The starting design is a 65-residue minibinder that lies against a DUF4286 domain-containing protein from Sphingobacteriaceae. Its second strand pairs with the target's C-terminal strand through backbone hydrogen bonds, while its second helix covers the adjoining face of the sheet and reaches a nearby loop.

Target sequence: MYLYNISIISEESVHQEIVSWIKENLLNNTTFNPHFLEMLNSPHEGVTYCLQIQVPSEEDIALFQQNHLIHLQNEILSKYKDKAFIFDSTMKYL

Starting binder: MITFTIEVDADSDNIDSLKEEVSKNAKEQGVDEKKISIVKDILERIVKSLGGGKKVLIETRIPQN

Modelled complex:
């Protein structure tokens, strides 16, 4: 069993645009049923969001990356370069 | 792209070990210190959110730009 997390860190100036894009273009177009959340009370500047899926295999993670992560990465690089960044984490339960 | 893997126990003090691995690997690859600080905070929060008694192998991928 795996937890896959995408972390999105955004300047306040563009964070609502990024949230709107994720809701309209990712959440509406996925069968993975990801949890979309904001991290509250962060000690660093900006706003942090997470997209999380729990899946039984690495193959499911690769499909999520191919179908959804790539488009999110492209949106951030094309419109929000230097104002947002993303990183991901794969966690395997032991 | 920087990739590292570490085994983490959500109940233990090895959160500091996770943070040190992030710093070591990211600094060696020239990642900005501000990004490193953010990544460490977020990973700590994610691991703690797993709840007590959880043990995971965590692989993290950080862009260099």
């Amino acid at each position: 069993m795996y937890l896959y997390n995408i972390s999105i860190i955004s300047e306040e100036s563009v964070h609502q645009e990024i949230v709107s894009w994720i809701k309209e273009n990712l959440l509406n177009n996925t069968t993975f049923n990801p949890h979309f959340l904001e991290m509250l009370n962060s000690p660093h500047e900006g706003v942090t969001y997470c997209l999380q899926i729990q899946v039984p295999s690495e193959e499911d993670i690769a499909l999520f990356q191919q179908n959804h992560l790539i488009h999110l990465q492209n949106e951030i690089l094309s419109k929000y370069k230097d104002k947002a960044f993303i990183f991901d984490s794969t966690m395997k339960y032991l | 792209m920087i990739t590292f893997t570490i085994e983490v126990d959500a109940d233990s003090d090895n959160i500091d070990s996770l943070k040190e691995e992030v710093s070591k690997n990211a600094k060696e690859q020239g990642v900005d210190e501000k990004k490193i600080s953010i990544v460490k905070d977020i990973l700590e929060r994610i691991v703690k959110s797993l709840g007590g008694g959880k043990k995971v192998l965590i692989e993290t991928r950080i862009p260099q730009n």

All structures and binding effects described here come from calculation, not experiment. Each step makes one or more swaps in the parent, the best binder so far.

The first step is I38→D + D41→M + L57→Y. In the parent, I38 touches target I9, H44 and F85, D41 meets target P43 and H44, and L57 pairs with target K92 and rests against L94. The combination is predicted to be tolerated, without gain, and the parent stays. D38 gives up its nonpolar partners but hydrogen-bonds to target H44, perhaps an even trade, while M41 and Y57 keep the old contacts.

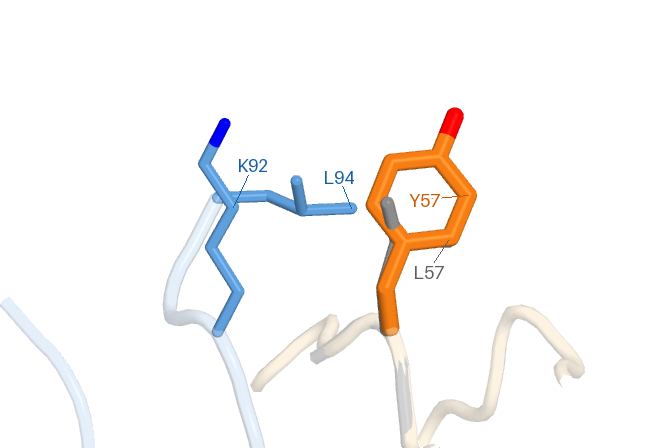
L57→Y beside target K92 and L94, with the old side chain gray, the new one orange and target residues blue. The close-ups each come from a single predicted structure, whose polar contacts are dashed; a bond that most other predictions lack is treated as absent in the text.

Next comes D41→L + I46→T + L50→R, all on the second helix. D41 borders the target's loop, I46 sits against target N5, M39 and M91, and L50 leans on target Y93. The calculation strongly disfavors this variant. It cannot be placed reliably on the target, so its contacts are unknown. Making two nonpolar contact residues polar is a plausible cause.

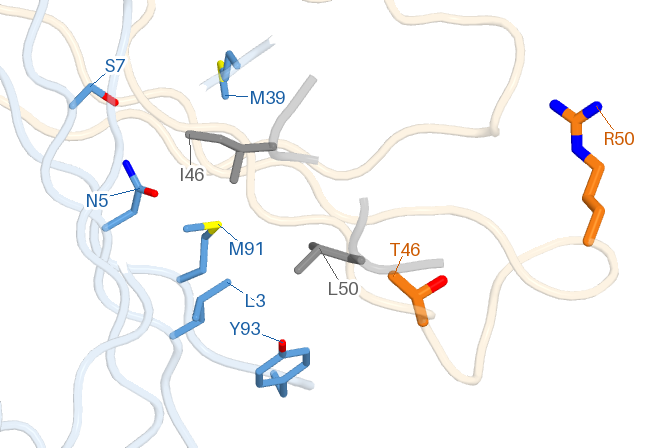
I46→T and L50→R laid onto the parent's pose, near target N5, M39, M91 and Y93.

I46→F + K55→M + P63→N changes the same isoleucine, along with K55, which pairs with target L94, and P63, which touches target I86 and F87. The variant scores below the parent. F46 retains only target N5, and binder K54 and V56 now make the backbone bonds to target L94 and K92. The strand appears to slip by one residue, though no single swap can be blamed.

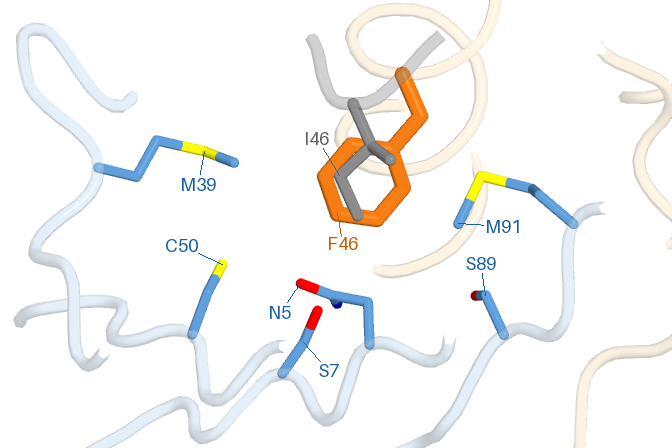
I46→F among target N5, S7, M39 and M91.

In K35→I + I42→F + E59→Q, the outgoing K35 touches target F85, I42 reaches target S7, I9, M39, T48 and F87, and E59 pairs with target T90. Together the swaps are expected to reduce affinity. I35 and Q59 keep their partners, but F42 shifts toward target N5 and S89, and neighboring helix residues lose contacts. The ring may be too bulky for the helix to settle.

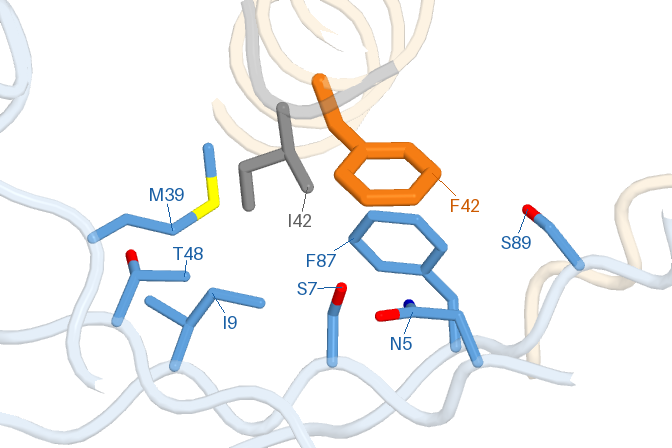
I42→F with target N5, I9, M39, F87 and S89.

I46→G, made alone, removes the side chain lying on target N5, M39 and M91. The swap is computed to be unfavorable. Glycine makes no lasting contact, and binder L50 also leaves target Y93. Lost nonpolar packing is the likely cost, perhaps compounded by glycine's tendency to loosen a helix.

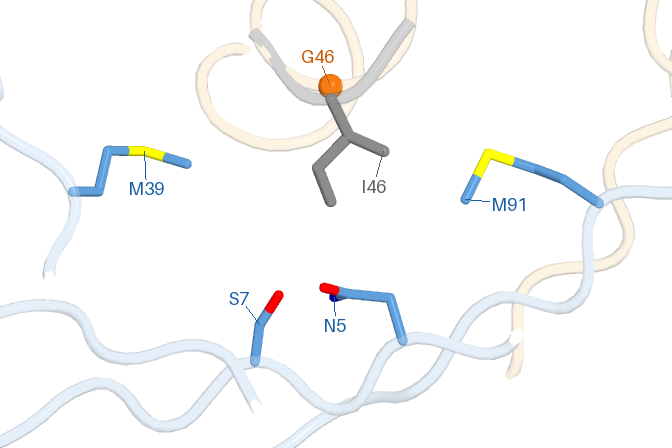
I46→G near target N5, S7, M39 and M91.

L43→H replaces a helix leucine resting on target F87. The calculation favors it, and this variant becomes the parent. H43 only grazes target F87 and S89, but binder I62 now settles against target F85 and F87, while V56 loses target M91 and P63 loses target I86. The benefit may come from this repacking more than from the histidine's own contacts.

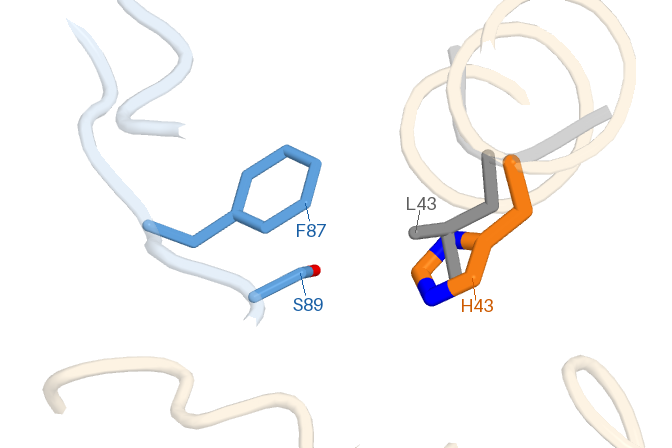
L43→H beside target F87 and S89.

K48→R alters a residue of the second helix that has no regular partner on the target. It scores below the new parent. Arginine keeps the charge and likewise stays clear of the target. Binder I62 loses target F87, which suggests an indirect effect at most.

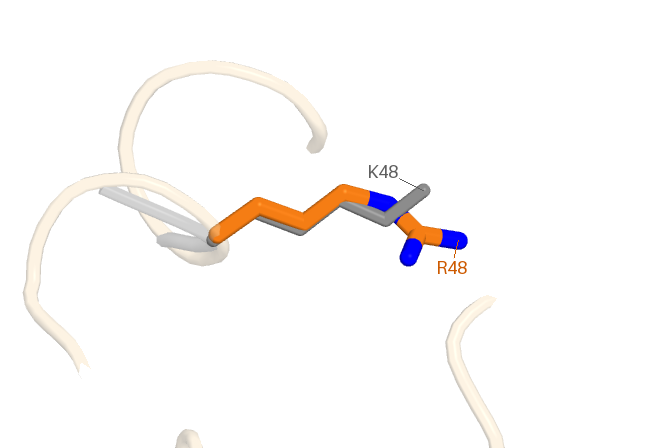
K48→R, with no target residue near enough to draw.

N14→S lies on the binder's first helix, away from the interface. It is predicted to be damaging. Serine makes no lasting contact either, and although binder P63 regains target I86, the contacts do not explain the result.

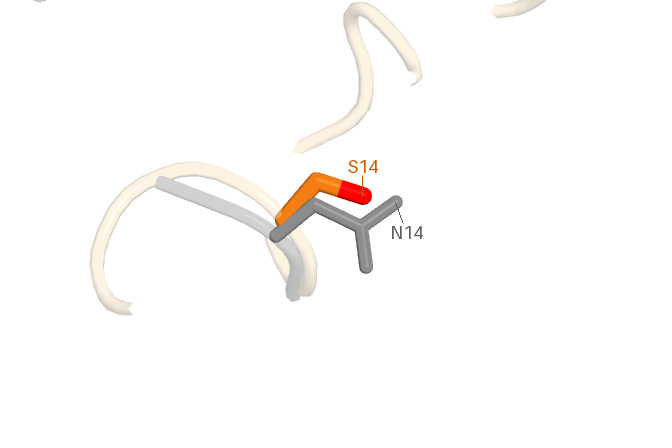
N14→S, with no target residue in drawing range.

R61→H changes a strand residue that engages target D88 through a backbone hydrogen bond, packing and a salt bridge. This swap is disfavored by the calculation. Histidine keeps the backbone bond and the packing but, being shorter and mostly neutral, forms no salt bridge. The charge pair therefore seems to matter.

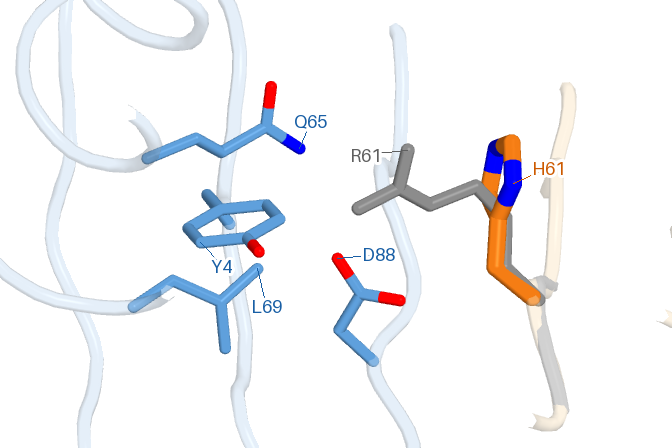
R61→H with target D88, Y4, Q65 and L69.

In the middle of the same strand, I58→S replaces a side chain that lies against target M91. The predicted damage is large. Serine merely brushes target S89, T90 and M91, and the binder's helix loses contacts too, including that of I46 with target M39. The isoleucine may brace strand and helix together against the target.

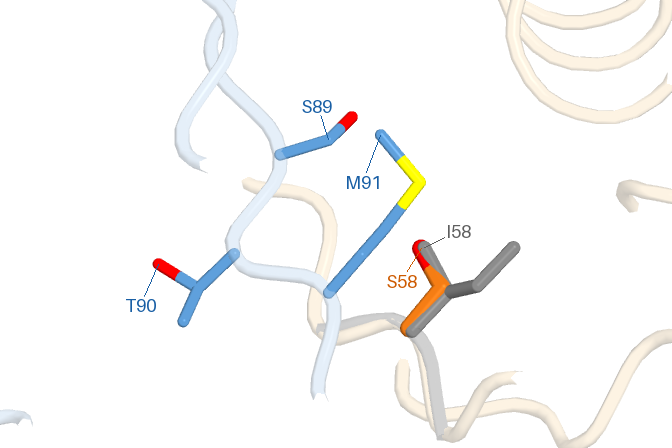
I58→S opposite target S89, T90 and M91.

I38→W + H43→R + E59→D involves the isoleucine on target I9 and H44, the histidine near target F87 and S89, and the glutamate paired with target T90. The variant scores far below the parent. W38 adds target F85, R43 skims target S89 and D59 keeps its backbone bond, yet binder I42, I46 and L50 each lose a partner. Tryptophan may prop the helix up, and aspartate generally suits strands poorly, but the effects cannot be separated.

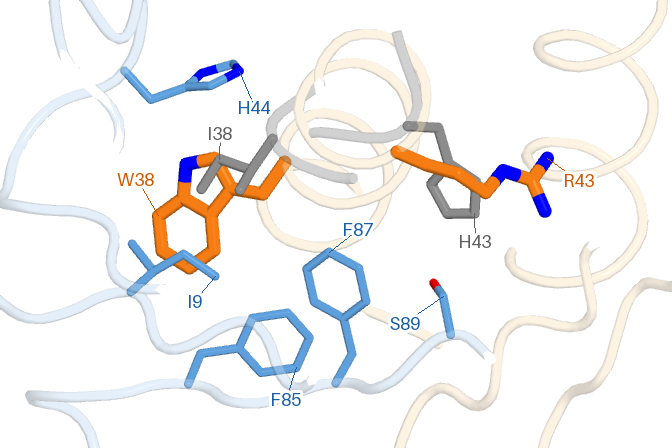
I38→W and H43→R with target I9, H44, F85, F87 and S89.

I2→V + D16→E + I42→V combines two positions outside the interface with the isoleucine that spans target S7, I9, M39, T48 and F87. The set is expected to enhance affinity, and all three swaps join H43 in the parent. V42 touches only target M39 and F87, while V2 and E16 remain off the interface. A smaller side chain may seat the helix more comfortably, although the remote swaps could also contribute.

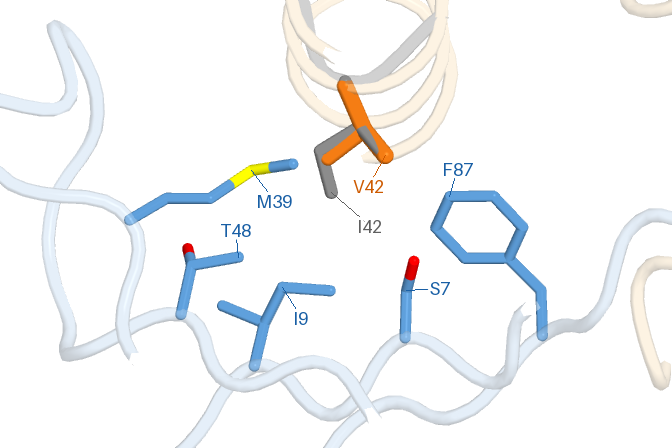
I42→V among target S7, I9, M39, T48 and F87.

I58→K puts a charge where isoleucine meets target M91. It is computed to be highly unfavorable. Lysine forms a salt bridge with the target's E58 and a backbone bond with its T90, but leaves M91, and binder I46 loses target N5 and M39. The new polar bonds apparently cannot repay the disturbed packing.

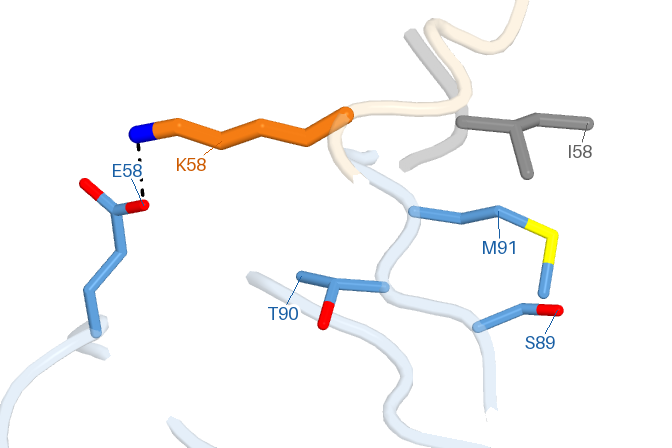
I58→K with target E58, S89, T90 and M91.

The next step is H43→Q + R45→K + L57→F. H43 lies lightly by target F87 and S89, R45 touches target M39 and hydrogen-bonds to the backbone of target L40 and N41, and L57 contacts target K92 and L94. Affinity is expected to fall sharply. Q43 packs against target F87 and bonds to S89, but K45 loses the loop hydrogen bonds and F57 leaves target L94. Lysine's inability to reproduce arginine's broad array of donors may be part of the cost.

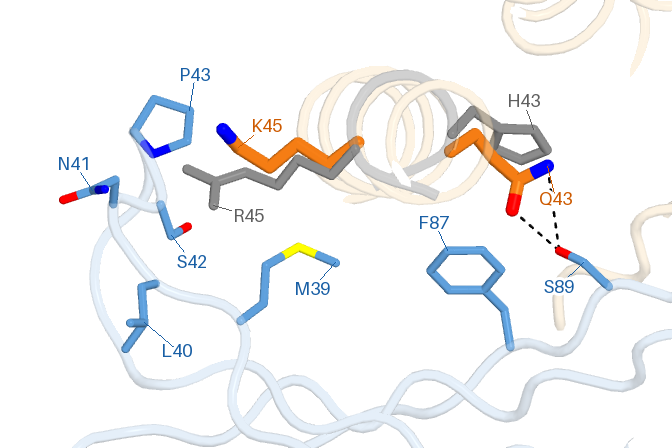
R45→K and H43→Q near target M39, L40, N41, F87 and S89.

Of the residues replaced in I6→T + S17→K + K35→M, only K35 touches the target, at F85. The set is strongly disfavored by the calculation. M35 keeps that contact, but binder V39 loses target F85, and T60 loses target F87 and S89. One possibility is that a polar residue in the first strand unsettles the binder's own fold.

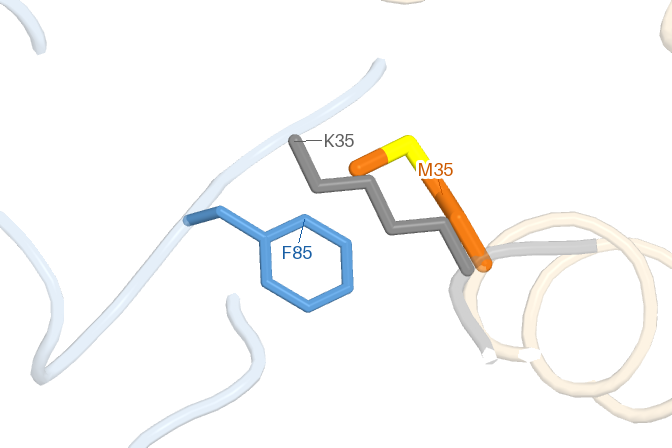
K35→M beside target F85.

I58→L exchanges the isoleucine on target M91 for its isomer. It scores far below the parent. Leucine still reaches M91, while binder T60 loses target F87 and I62 loses target F85. Taken with serine and lysine, this suggests that the position needs isoleucine's β-branched, strand-friendly shape as well as its nonpolar character.

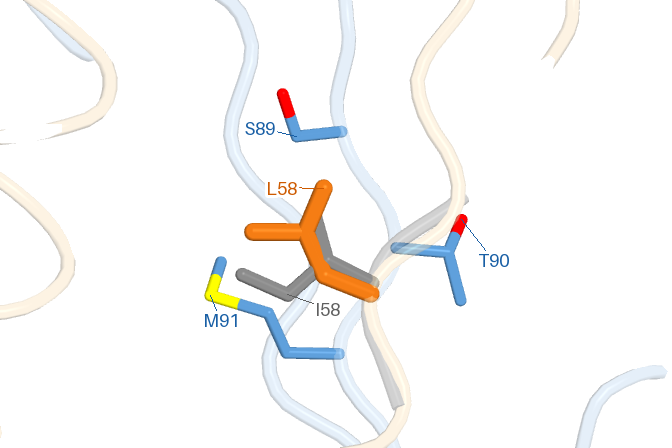
I58→L opposite target S89, T90 and M91.

R61→L makes the salt-bridge partner of target D88 nonpolar. The swap is predicted to be severely damaging. Only the backbone bond to D88 survives. As with histidine, the missing charge is a likely cause, and here the side-chain packing goes too.

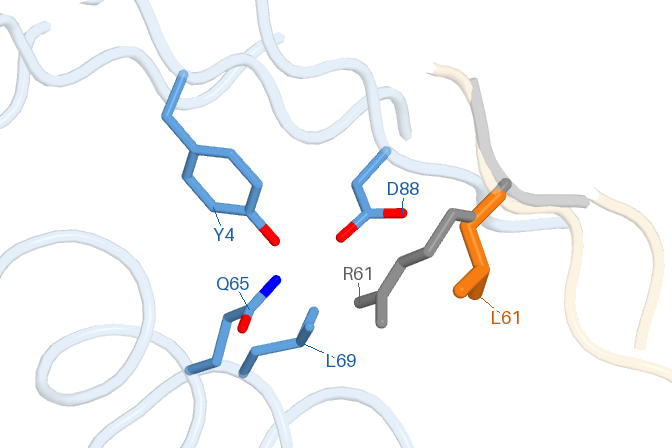
R61→L with target D88, Y4, Q65 and L69.

V56→L lengthens a strand residue that touches target K92 and Y93. It scores about level with the parent and is not kept. L56 holds only target Y93, and binder L50 moves from that tyrosine to target L3, so this end of the interface seems able to rearrange at little cost.

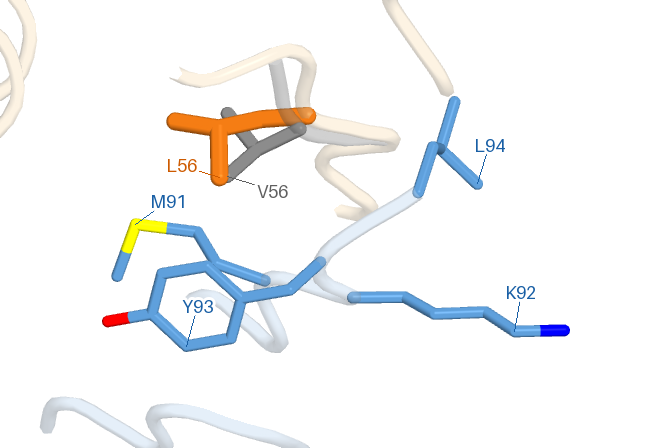
V56→L near target M91, K92, Y93 and L94.

The best design overall carries I2→V + D16→E + I42→V + L43→H. It scores far above the starting design, and its interface is modelled with confidence.

Final binder: MVTFTIEVDADSDNIESLKEEVSKNAKEQGVDEKKISIVKDVHERIVKSLGGGKKVLIETRIPQN

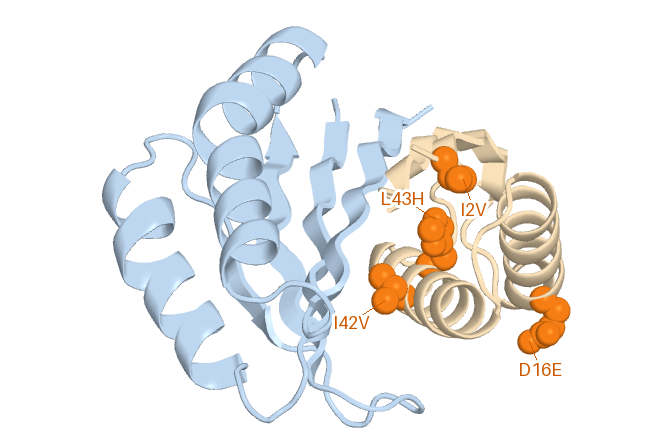
The final complex, with the target pale blue, the binder pale orange and the side chains that differ from the start as orange spheres.

For this target, the predictions favor a binder strand whose residues 55, 57, 59 and 61 pair with the backbone of target L94, K92, T90 and D88. The clearest side-chain preferences are isoleucine at binder position 58, against target M91, and arginine at 61, salt-bridged to target D88. Nearby, binder T60 hydrogen-bonds to target S89, and I62 covers target F85 and F87.

On the helix, the predictions favor isoleucine at 46, over target N5, M39 and M91, and histidine rather than leucine at 43. Compact nonpolar residues at 38 and 42, leucine at 50 and an arginine at 45 that reaches the target's loop backbone also belong to the best design, though the evidence for them comes only from combined swaps. Binder positions 56 and 57 allow some latitude. The calculations argue against stripping the side chain from 46, removing the charge at 61 or reshaping 58, and more tentatively against large aromatics at 38, 42 and 46. They also caution against assuming that a swap away from the interface is harmless.